# Editing a nanobody against a phage tail fiber assembly protein

The target is a phage tail fiber assembly protein, or possibly one domain of it. The site combines a helical surface with the loop at its C-terminal end.

Target sequence: MKDAEAEKLFRIREAEGTKNSLMQVAGEHIAPLQDAADLEIATEEETSLLEAWKKYRVLLNRVDTSTAPDIEWPIIPAL

The binder is a 119-residue nanobody with three variable loops, CDR1 to CDR3.

Starting sequence: QVQLVESGGGLVQPGGSLRLSCAASGFPIEKSFMYWVRQAPGKGPEWLSHMYPYGDNAKYTDSVKGRFTISRDNAKNTLYLQMNSLKPDDTAVYYCVALALEGPPGIYWGQGTQVTVSS

The two are predicted to dock like this:
């Protein structure tokens, strides 16, 4: 059972790294869309996509990595 | 350079089966979220299935659950979609999509492979 304990800790570390990387990806997608919205030049498509990525980031931030490997990751917005 | 190449599409009769492959290069699929997406004529893209990084955890949309199986071979860096009990409504271009967390991080799409289900 020591192998099971080590596996659990490894999966938690993996999940933490995954969450951090996904937060970075989400931020990179949000930033230019937010700029367009802030300048009041966002298209309808850009506005919808901004909302979708913000919802994704909210759900992602709520992910509890201590439940690894039984994590339900949010699905990226469809493009 | 990141590349995703789909193959295995074709014409099949209703009730038939196909296995799609997606050969990936430039990043490790084991450390990535991997997706199958399809786009039927005149419709928007539909997310069908995906696998989480590290392991075999997979999720399916309701319309394909029980008929389609996503899997991967990390040694070959290749993603698969086994499609059984195919229906005319499954006719679409099927895309492999990766959310790569290592290599150049980003979202990458393949060129697609056509699946046609017709009597």
């Amino acid at each position: 059972m020591k192998d099971a304990e080590a596996e659990k800790l490894f999966r938690i570390r993996e999940a933490e790294g995954t969450k951090n990387s996904l937060m970075q990806v989400a931020g990179e997608h949000i930033a230019p869309l937010q700029d367009a919205a802030d300048l009041e030049i966002a298209t309808e498509e850009e506005t919808s996509l901004l909302e979708a990525w913000k919802k994704y980031r909210v759900l992602l931030n709520r992910v509890d990595t201590s439940t690894a490997p039984d994590i339900e990751w949010p699905i990226i917005p469809a493009l | 350079q990141v590349q995703l190449v789909e193959s295995g599409g074709g014409l099949v009769q209703p009730g038939g089966s196909l296995r799609l492959s997606c050969a990936a290069s430039g990043f490790p699929i084991e450390k990535s979220f991997m997706y199958w997406v399809r786009q039927a004529p005149g419709k928007g893209p539909e997310w069908l299935s995906h696998m989480y990084p590290y392991g075999d955890n997979a999720k399916y949309t309701d319309s394909v659950k029980g008929r389609f199986t996503i899997s991967r071979d990390n040694a070959k860096n290749t993603l698969y979609l086994q499609m059984n009990s195919l229906k005319p409504d499954d006719t679409a271009v099927y895309y492999c999509v990766a959310l790569a967390l290592e290599g150049p991080p980003g979202i990458y799409w393949g060129q697609g492979t056509q699946v046609t289900v017709s009597s």

Every structure and binding effect here is a computational prediction, and none is a lab measurement. Numbering runs sequentially along each chain, with no antibody scheme. Edits are always to the binder, and each trial modifies the working design, meaning the best one so far.

## CDR2 and CDR3 against the site

Trial 1 is Y52D in CDR2. The starting design has no reliable pose, so Y52 has no assignable contacts. Provided Y52D is present, the binder's hold on the target is predicted to tighten. A pose emerges, with D52 against target W73. The smaller side chain may leave room for that bulky ring. Y52D joins the working design.

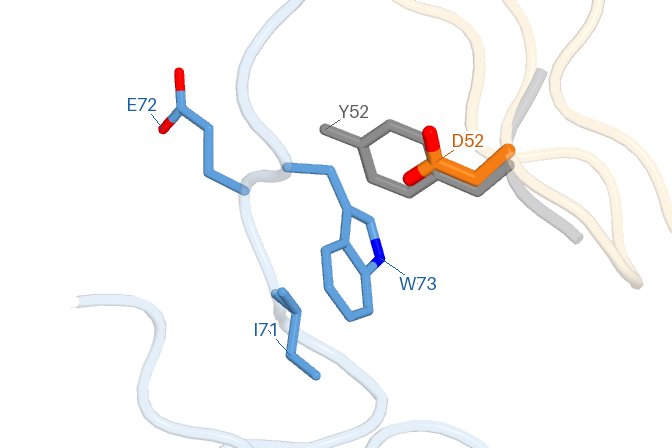
Y52D near target I71, E72 and W73, with the old side chain gray, the new one orange and target residues blue. Each close-up shows one of several predicted models, with close polar atoms joined by dashes; the discussion ignores those that don't recur across predictions.

Trial 2 is L99F in CDR3, where leucine touches target L22 and I76. Per the model, binding moves downward. F99 keeps both partners and adds target V25, so the contacts don't explain the drop, though a rigid ring may fit less comfortably. Leucine stays.

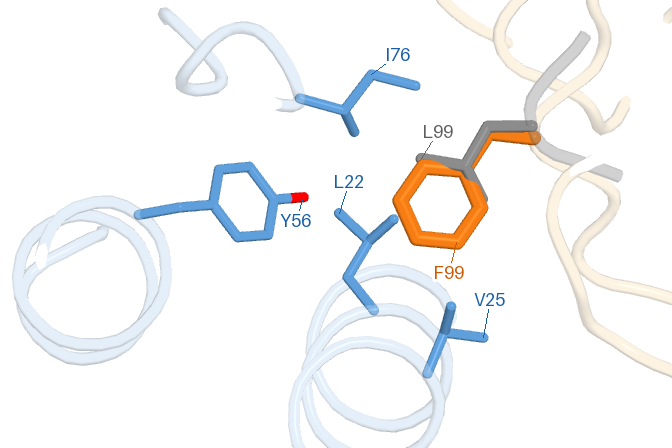
L99F with target L22, V25, Y56 and I76.

Trial 3 is I107H, at an isoleucine lying against target V25, H29, W53 and I76. Assuming the binder acquires it, the complex is expected to be less stable. The pose becomes uncertain, probably because polar histidine suits this largely hydrophobic patch poorly. Isoleucine stays.

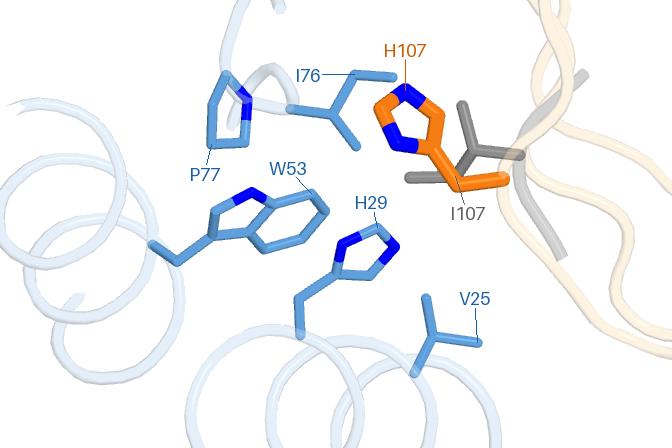
I107H with target V25, H29, W53, I76 and P77.

## CDR1 and the neighbouring loops

Trial 4 combines F33L with I107H. F33 sits against target T18, L22 and W73, and I107 covers the patch just described. What the pair does, basically, is sharply reduce predicted binding. No dependable pose remains, and both edits are dropped. The fall exceeds that of I107H alone, suggesting that losing the ring adds damage.

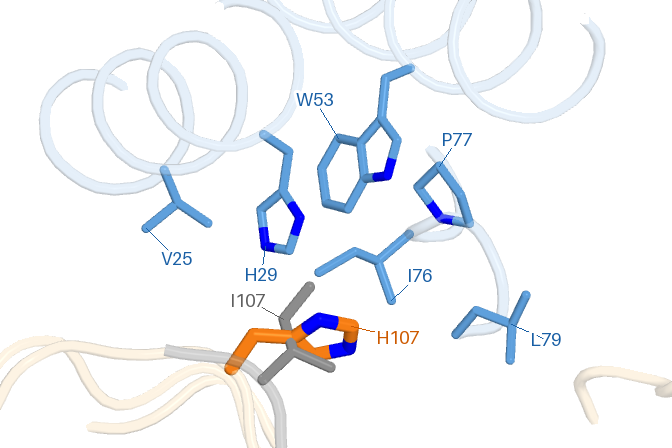
I107H, from the pair with F33L, near target V25, H29, W53 and I76.

In trial 5, the binder is changed by F33Y and Y54W. F33 meets target T18, L22 and W73, while Y54 touches target E14. What follows for predicted binding is severe impairment. The model cannot place this variant reliably, and it is discarded. A buried hydroxyl at 33 or extra bulk at 54 could be responsible.

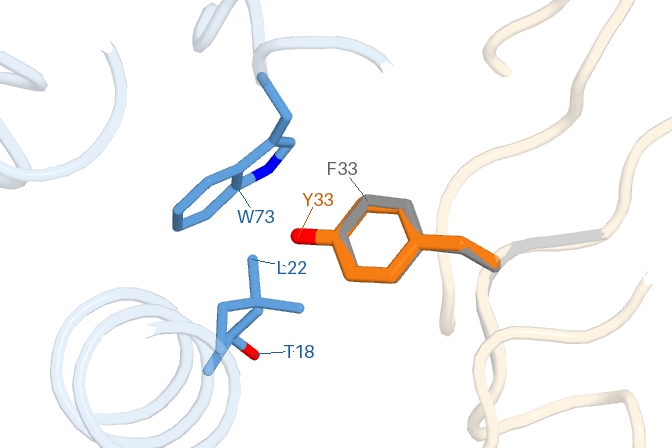
F33Y laid onto the earlier pose, with target T18, L22 and W73.

Trial 6 pairs F33Y with Y54R, replacing the same ring beside target W73 and the same tyrosine beside target E14. With these present, the modelled hold loosens greatly. The pose is again unresolved, so there is no sign of arginine pairing with E14. F33Y is the common suspect, but it is not tested alone. Neither edit is kept.

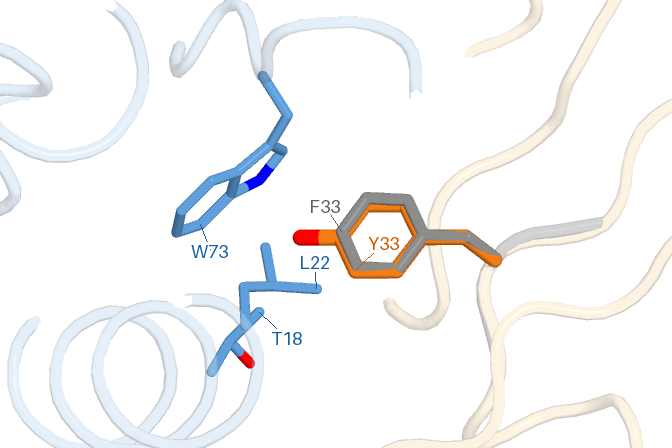
F33Y, from the pair with Y54R, overlaid on the earlier pose near target T18, L22 and W73.

Trial 7 makes K59F, L99N and L101I. K59 grazes target I71 and E72, L99 touches target L22 and I76, and L101 rests on target T18. Per the model, binding moves far downward. Without a trustworthy pose, blame is hard to assign: the variant loses a charge near E72, puts a polar group on hydrophobic partners and changes branching at 101. All three are dropped.

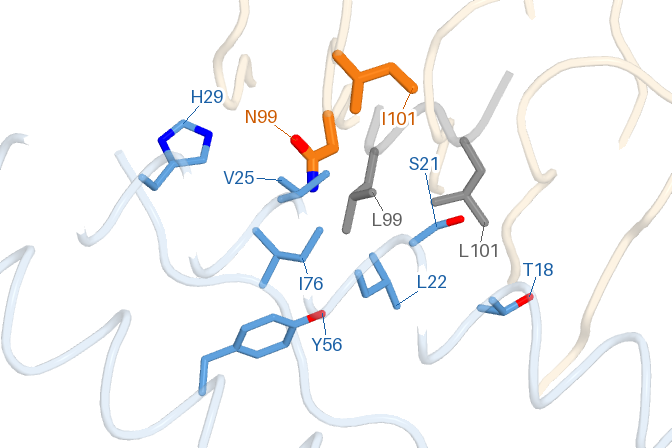
L99N and L101I with target residues including T18, L22, V25 and I76.

Trial 8 combines Y35F and L99F. Y35 lies against target I75 and I76, and L99 against target L22 and I76. Assuming the binder acquires both, the complex should be much less stable in the model. The pose loses its definition and the pair is dropped. L99F alone costs less, which suggests Y35F contributes.

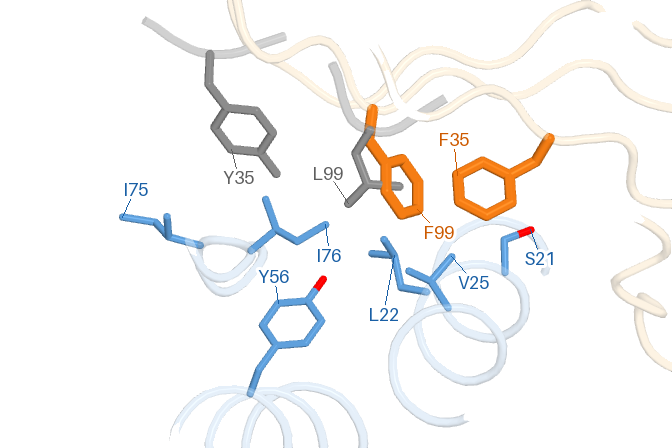
L99F and Y35F with target residues including L22, V25, I75 and I76.

Trial 9 is F33W with Y35S, changing the rings that meet target T18, L22 and W73, and target I75 and I76, respectively. What this does is greatly reduce predicted binding. No clear pose survives, and neither edit is kept. Tryptophan may crowd one spot while serine leaves a gap at the other.

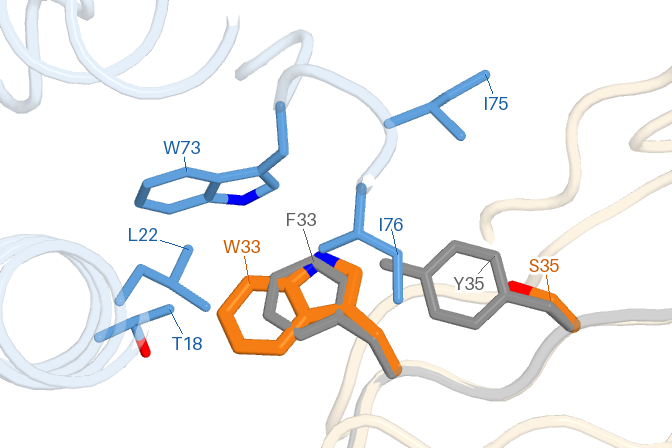
F33W and Y35S laid onto the earlier pose, with target T18, L22, W73, I75 and I76.

In trial 10, the binder is changed by F33L alone, at the contact with target T18, L22 and W73. A large impairment of computed binding follows, and the pose becomes unreliable. Leucine is hydrophobic too, so the spot probably needs phenylalanine's size and flat shape. F33 stays.

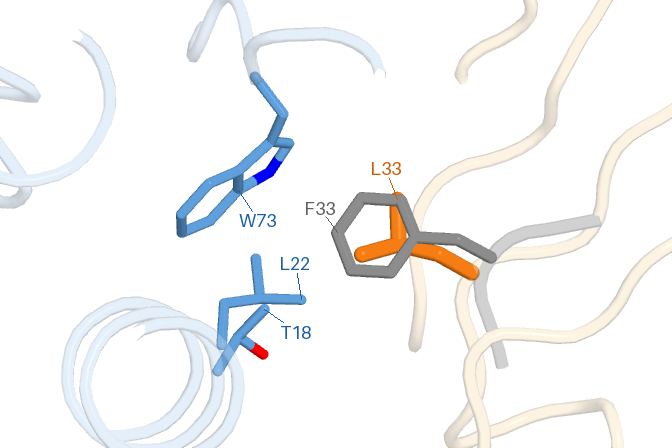
F33L with target T18, L22 and W73.

Trial 11 isolates Y35F, removing only the hydroxyl from the ring against target I75 and I76. Provided it is present, the hold is predicted to loosen a great deal. The model settles on no pose. Y35 shows no hydrogen bond to the target, so the contacts don't explain this, though the hydroxyl might support the binder's own structure. Y35 stays.

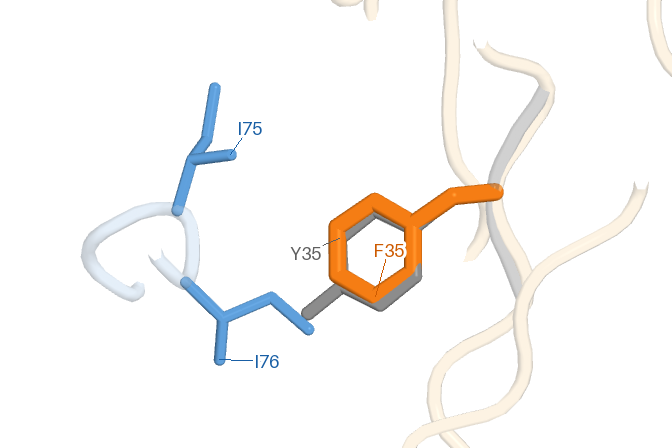
Y35F overlaid on the earlier pose, with target I75 and I76.

## CDR3 and the edge of CDR1

Trial 12 makes A100P and G106D in CDR3, where neither original residue steadily touches the target. Per the model, binding moves far upward. P100 still has no steady contact, and D106 only brushes target V25 and H29. Nearby, binder P105 gains target S21, while L99 loses target I76 and I107 loses target H29.

Adding proline and removing glycine both restrict a backbone, so the loop may be better held in a suitable shape. Neither edit can take sole credit, and both enter the working design.

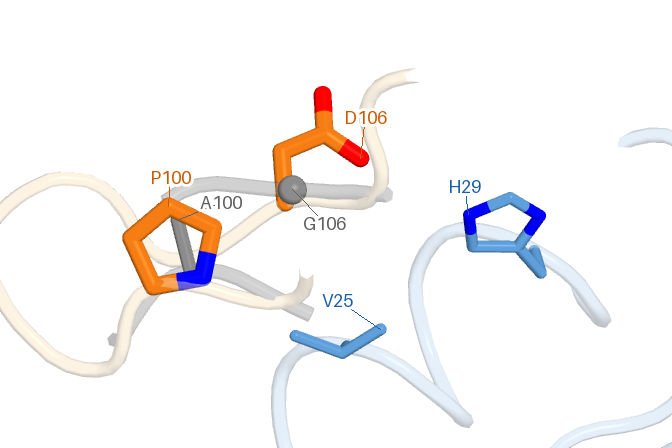
G106D and A100P with target V25 and H29.

Trial 13 is I29V, at a CDR1 residue with no steady target contact. Assuming the binder acquires it, the complex is predicted to be about as stable as before. V29 also stays off the target, and binder W109 loses its touch on target L79. Trimming one carbon here seems to matter little, and the working design is unchanged.

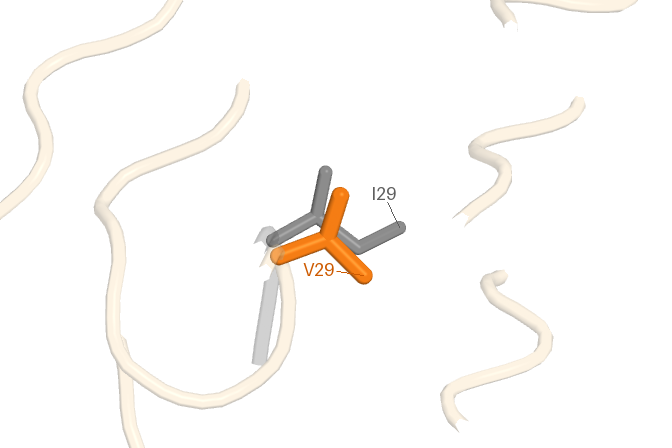
I29V, with no target residue close enough to draw.

Trial 14 is L99R, at a leucine now resting on target L22. What L99R does is cut predicted binding drastically. The pose can no longer be trusted, plausibly because a long, charged side chain is costly to bury against leucine. L99 stays.

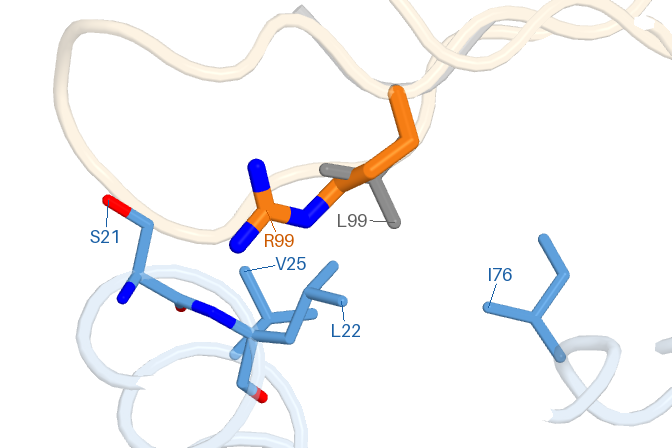
L99R laid onto the earlier pose, with target S21, L22, V25 and I76.

## CDR2 and the helical face

In trial 15, the binder is changed by I29V, E30D and Y54F. Only Y54 has a steady partner, target E14. What follows for predicted binding is enhancement. F54 keeps that contact, while V29 and D30 remain off the target. I29V alone is about neutral, which points toward the other two or the combination, but the contacts don't explain the gain. All three are carried forward.

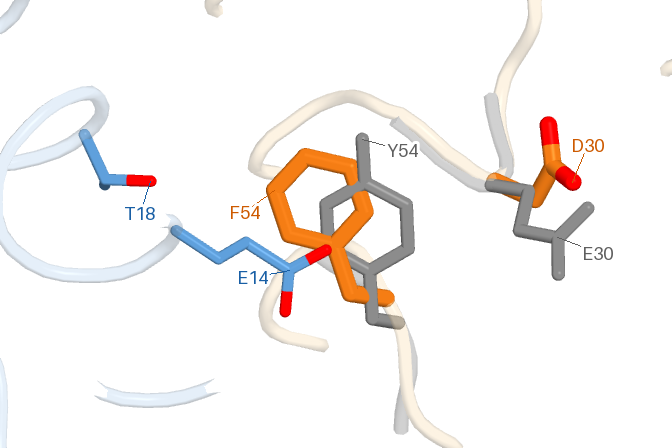
Y54F and E30D with target E14 and T18.

Trial 16 combines P53A and L99A. Binder P53 has no steady target contact, and L99 now touches target L22 and V25. With both present, the hold is expected to loosen markedly. The pose is indeterminate, and both are dropped. Alanine may be too short at 99, and losing proline may relax CDR2.

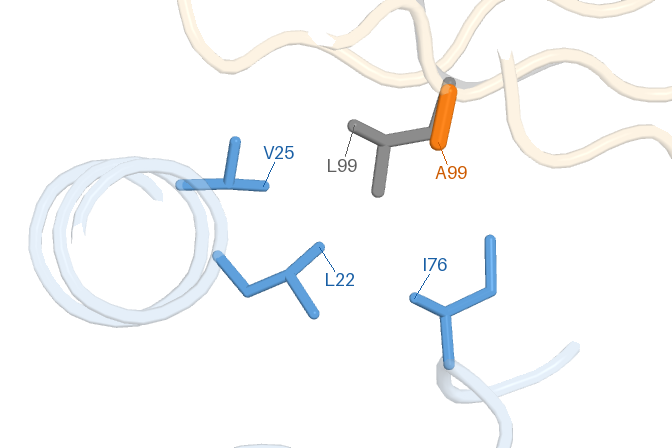
L99A laid onto the earlier pose, with target L22, V25 and I76.

Trial 17 is G55S with N57Y, at two CDR2 residues without steady target partners. Per the model, binding moves steeply downward. No credible pose remains, and the pair is discarded. Glycine and asparagine often support tight turns, so the loop's shape may be disturbed.

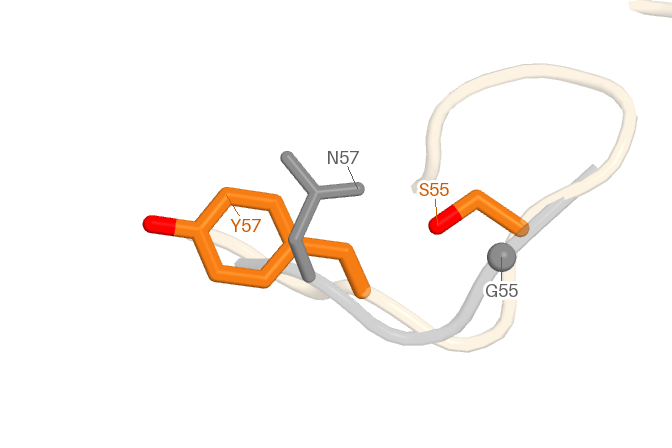
N57Y and G55S, with no target residue close enough to draw.

Trial 18 makes L99A and P100A. L99 lies against target L22 and V25, while P100 has no steady contact. Assuming the binder acquires both, the modelled complex is far less stable. A99 only skims L22 and loses V25, and A100 stays off the target. Lost packing and a looser loop could both contribute, and neither edit is kept.

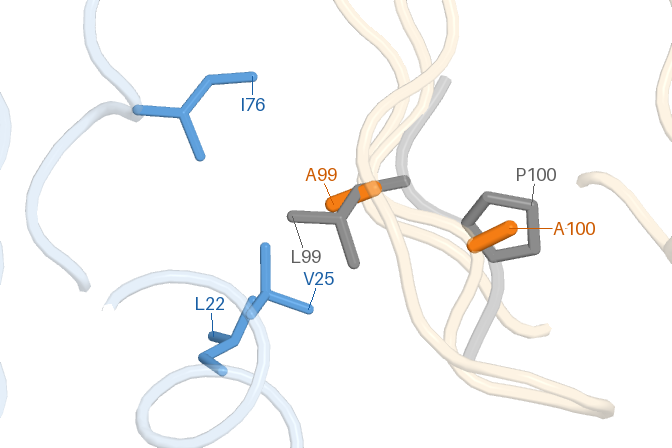
L99A and P100A with target L22, V25 and I76.

## The whole interface

The best design comes from trial 15 and carries I29V, E30D, Y52D, Y54F, A100P and G106D. It is predicted to bind far better than the start, with moderate confidence in the interface.

Final sequence: QVQLVESGGGLVQPGGSLRLSCAASGFPVDKSFMYWVRQAPGKGPEWLSHMDPFGDNAKYTDSVKGRFTISRDNAKNTLYLQMNSLKPDDTAVYYCVALPLEGPPDIYWGQGTQVTVSS

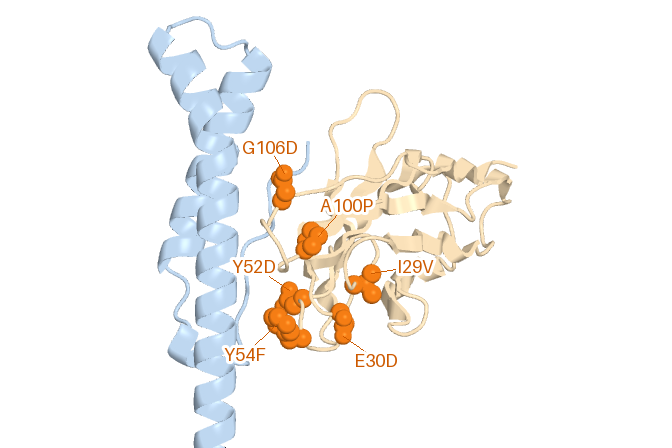
The final complex, with the target pale blue, the binder pale orange and side chains that differ from the start as orange spheres.

The predictions favor a closely fitted, mostly hydrophobic surface. On the binder, keep phenylalanine at 33 against target T18, L22 and W73, and tyrosine at 35 against target I76. Keep aliphatic side chains at L99, against target L22 and V25, and at I107, against target V25, W53 and I76. Binder F54, L101 and P105 extend the contact along the helix.

At the target's C-terminal loop, binder P45, W47 and W109 in the framework and H50 in CDR2 cover I75 to L79, with W47 hydrogen-bonding to the backbone of I76. Binder K59 forms a salt bridge with target E72. None of these binder positions is tested alone.

The model also favors D52 and the P100/D106 pair, although none is among the final design's main contacts, so loop shape probably matters too. It argues against resizing the side chains at 33 and 99, removing the hydroxyl at 35, putting polar or charged groups at 99 or 107, and replacing G55 and N57 together.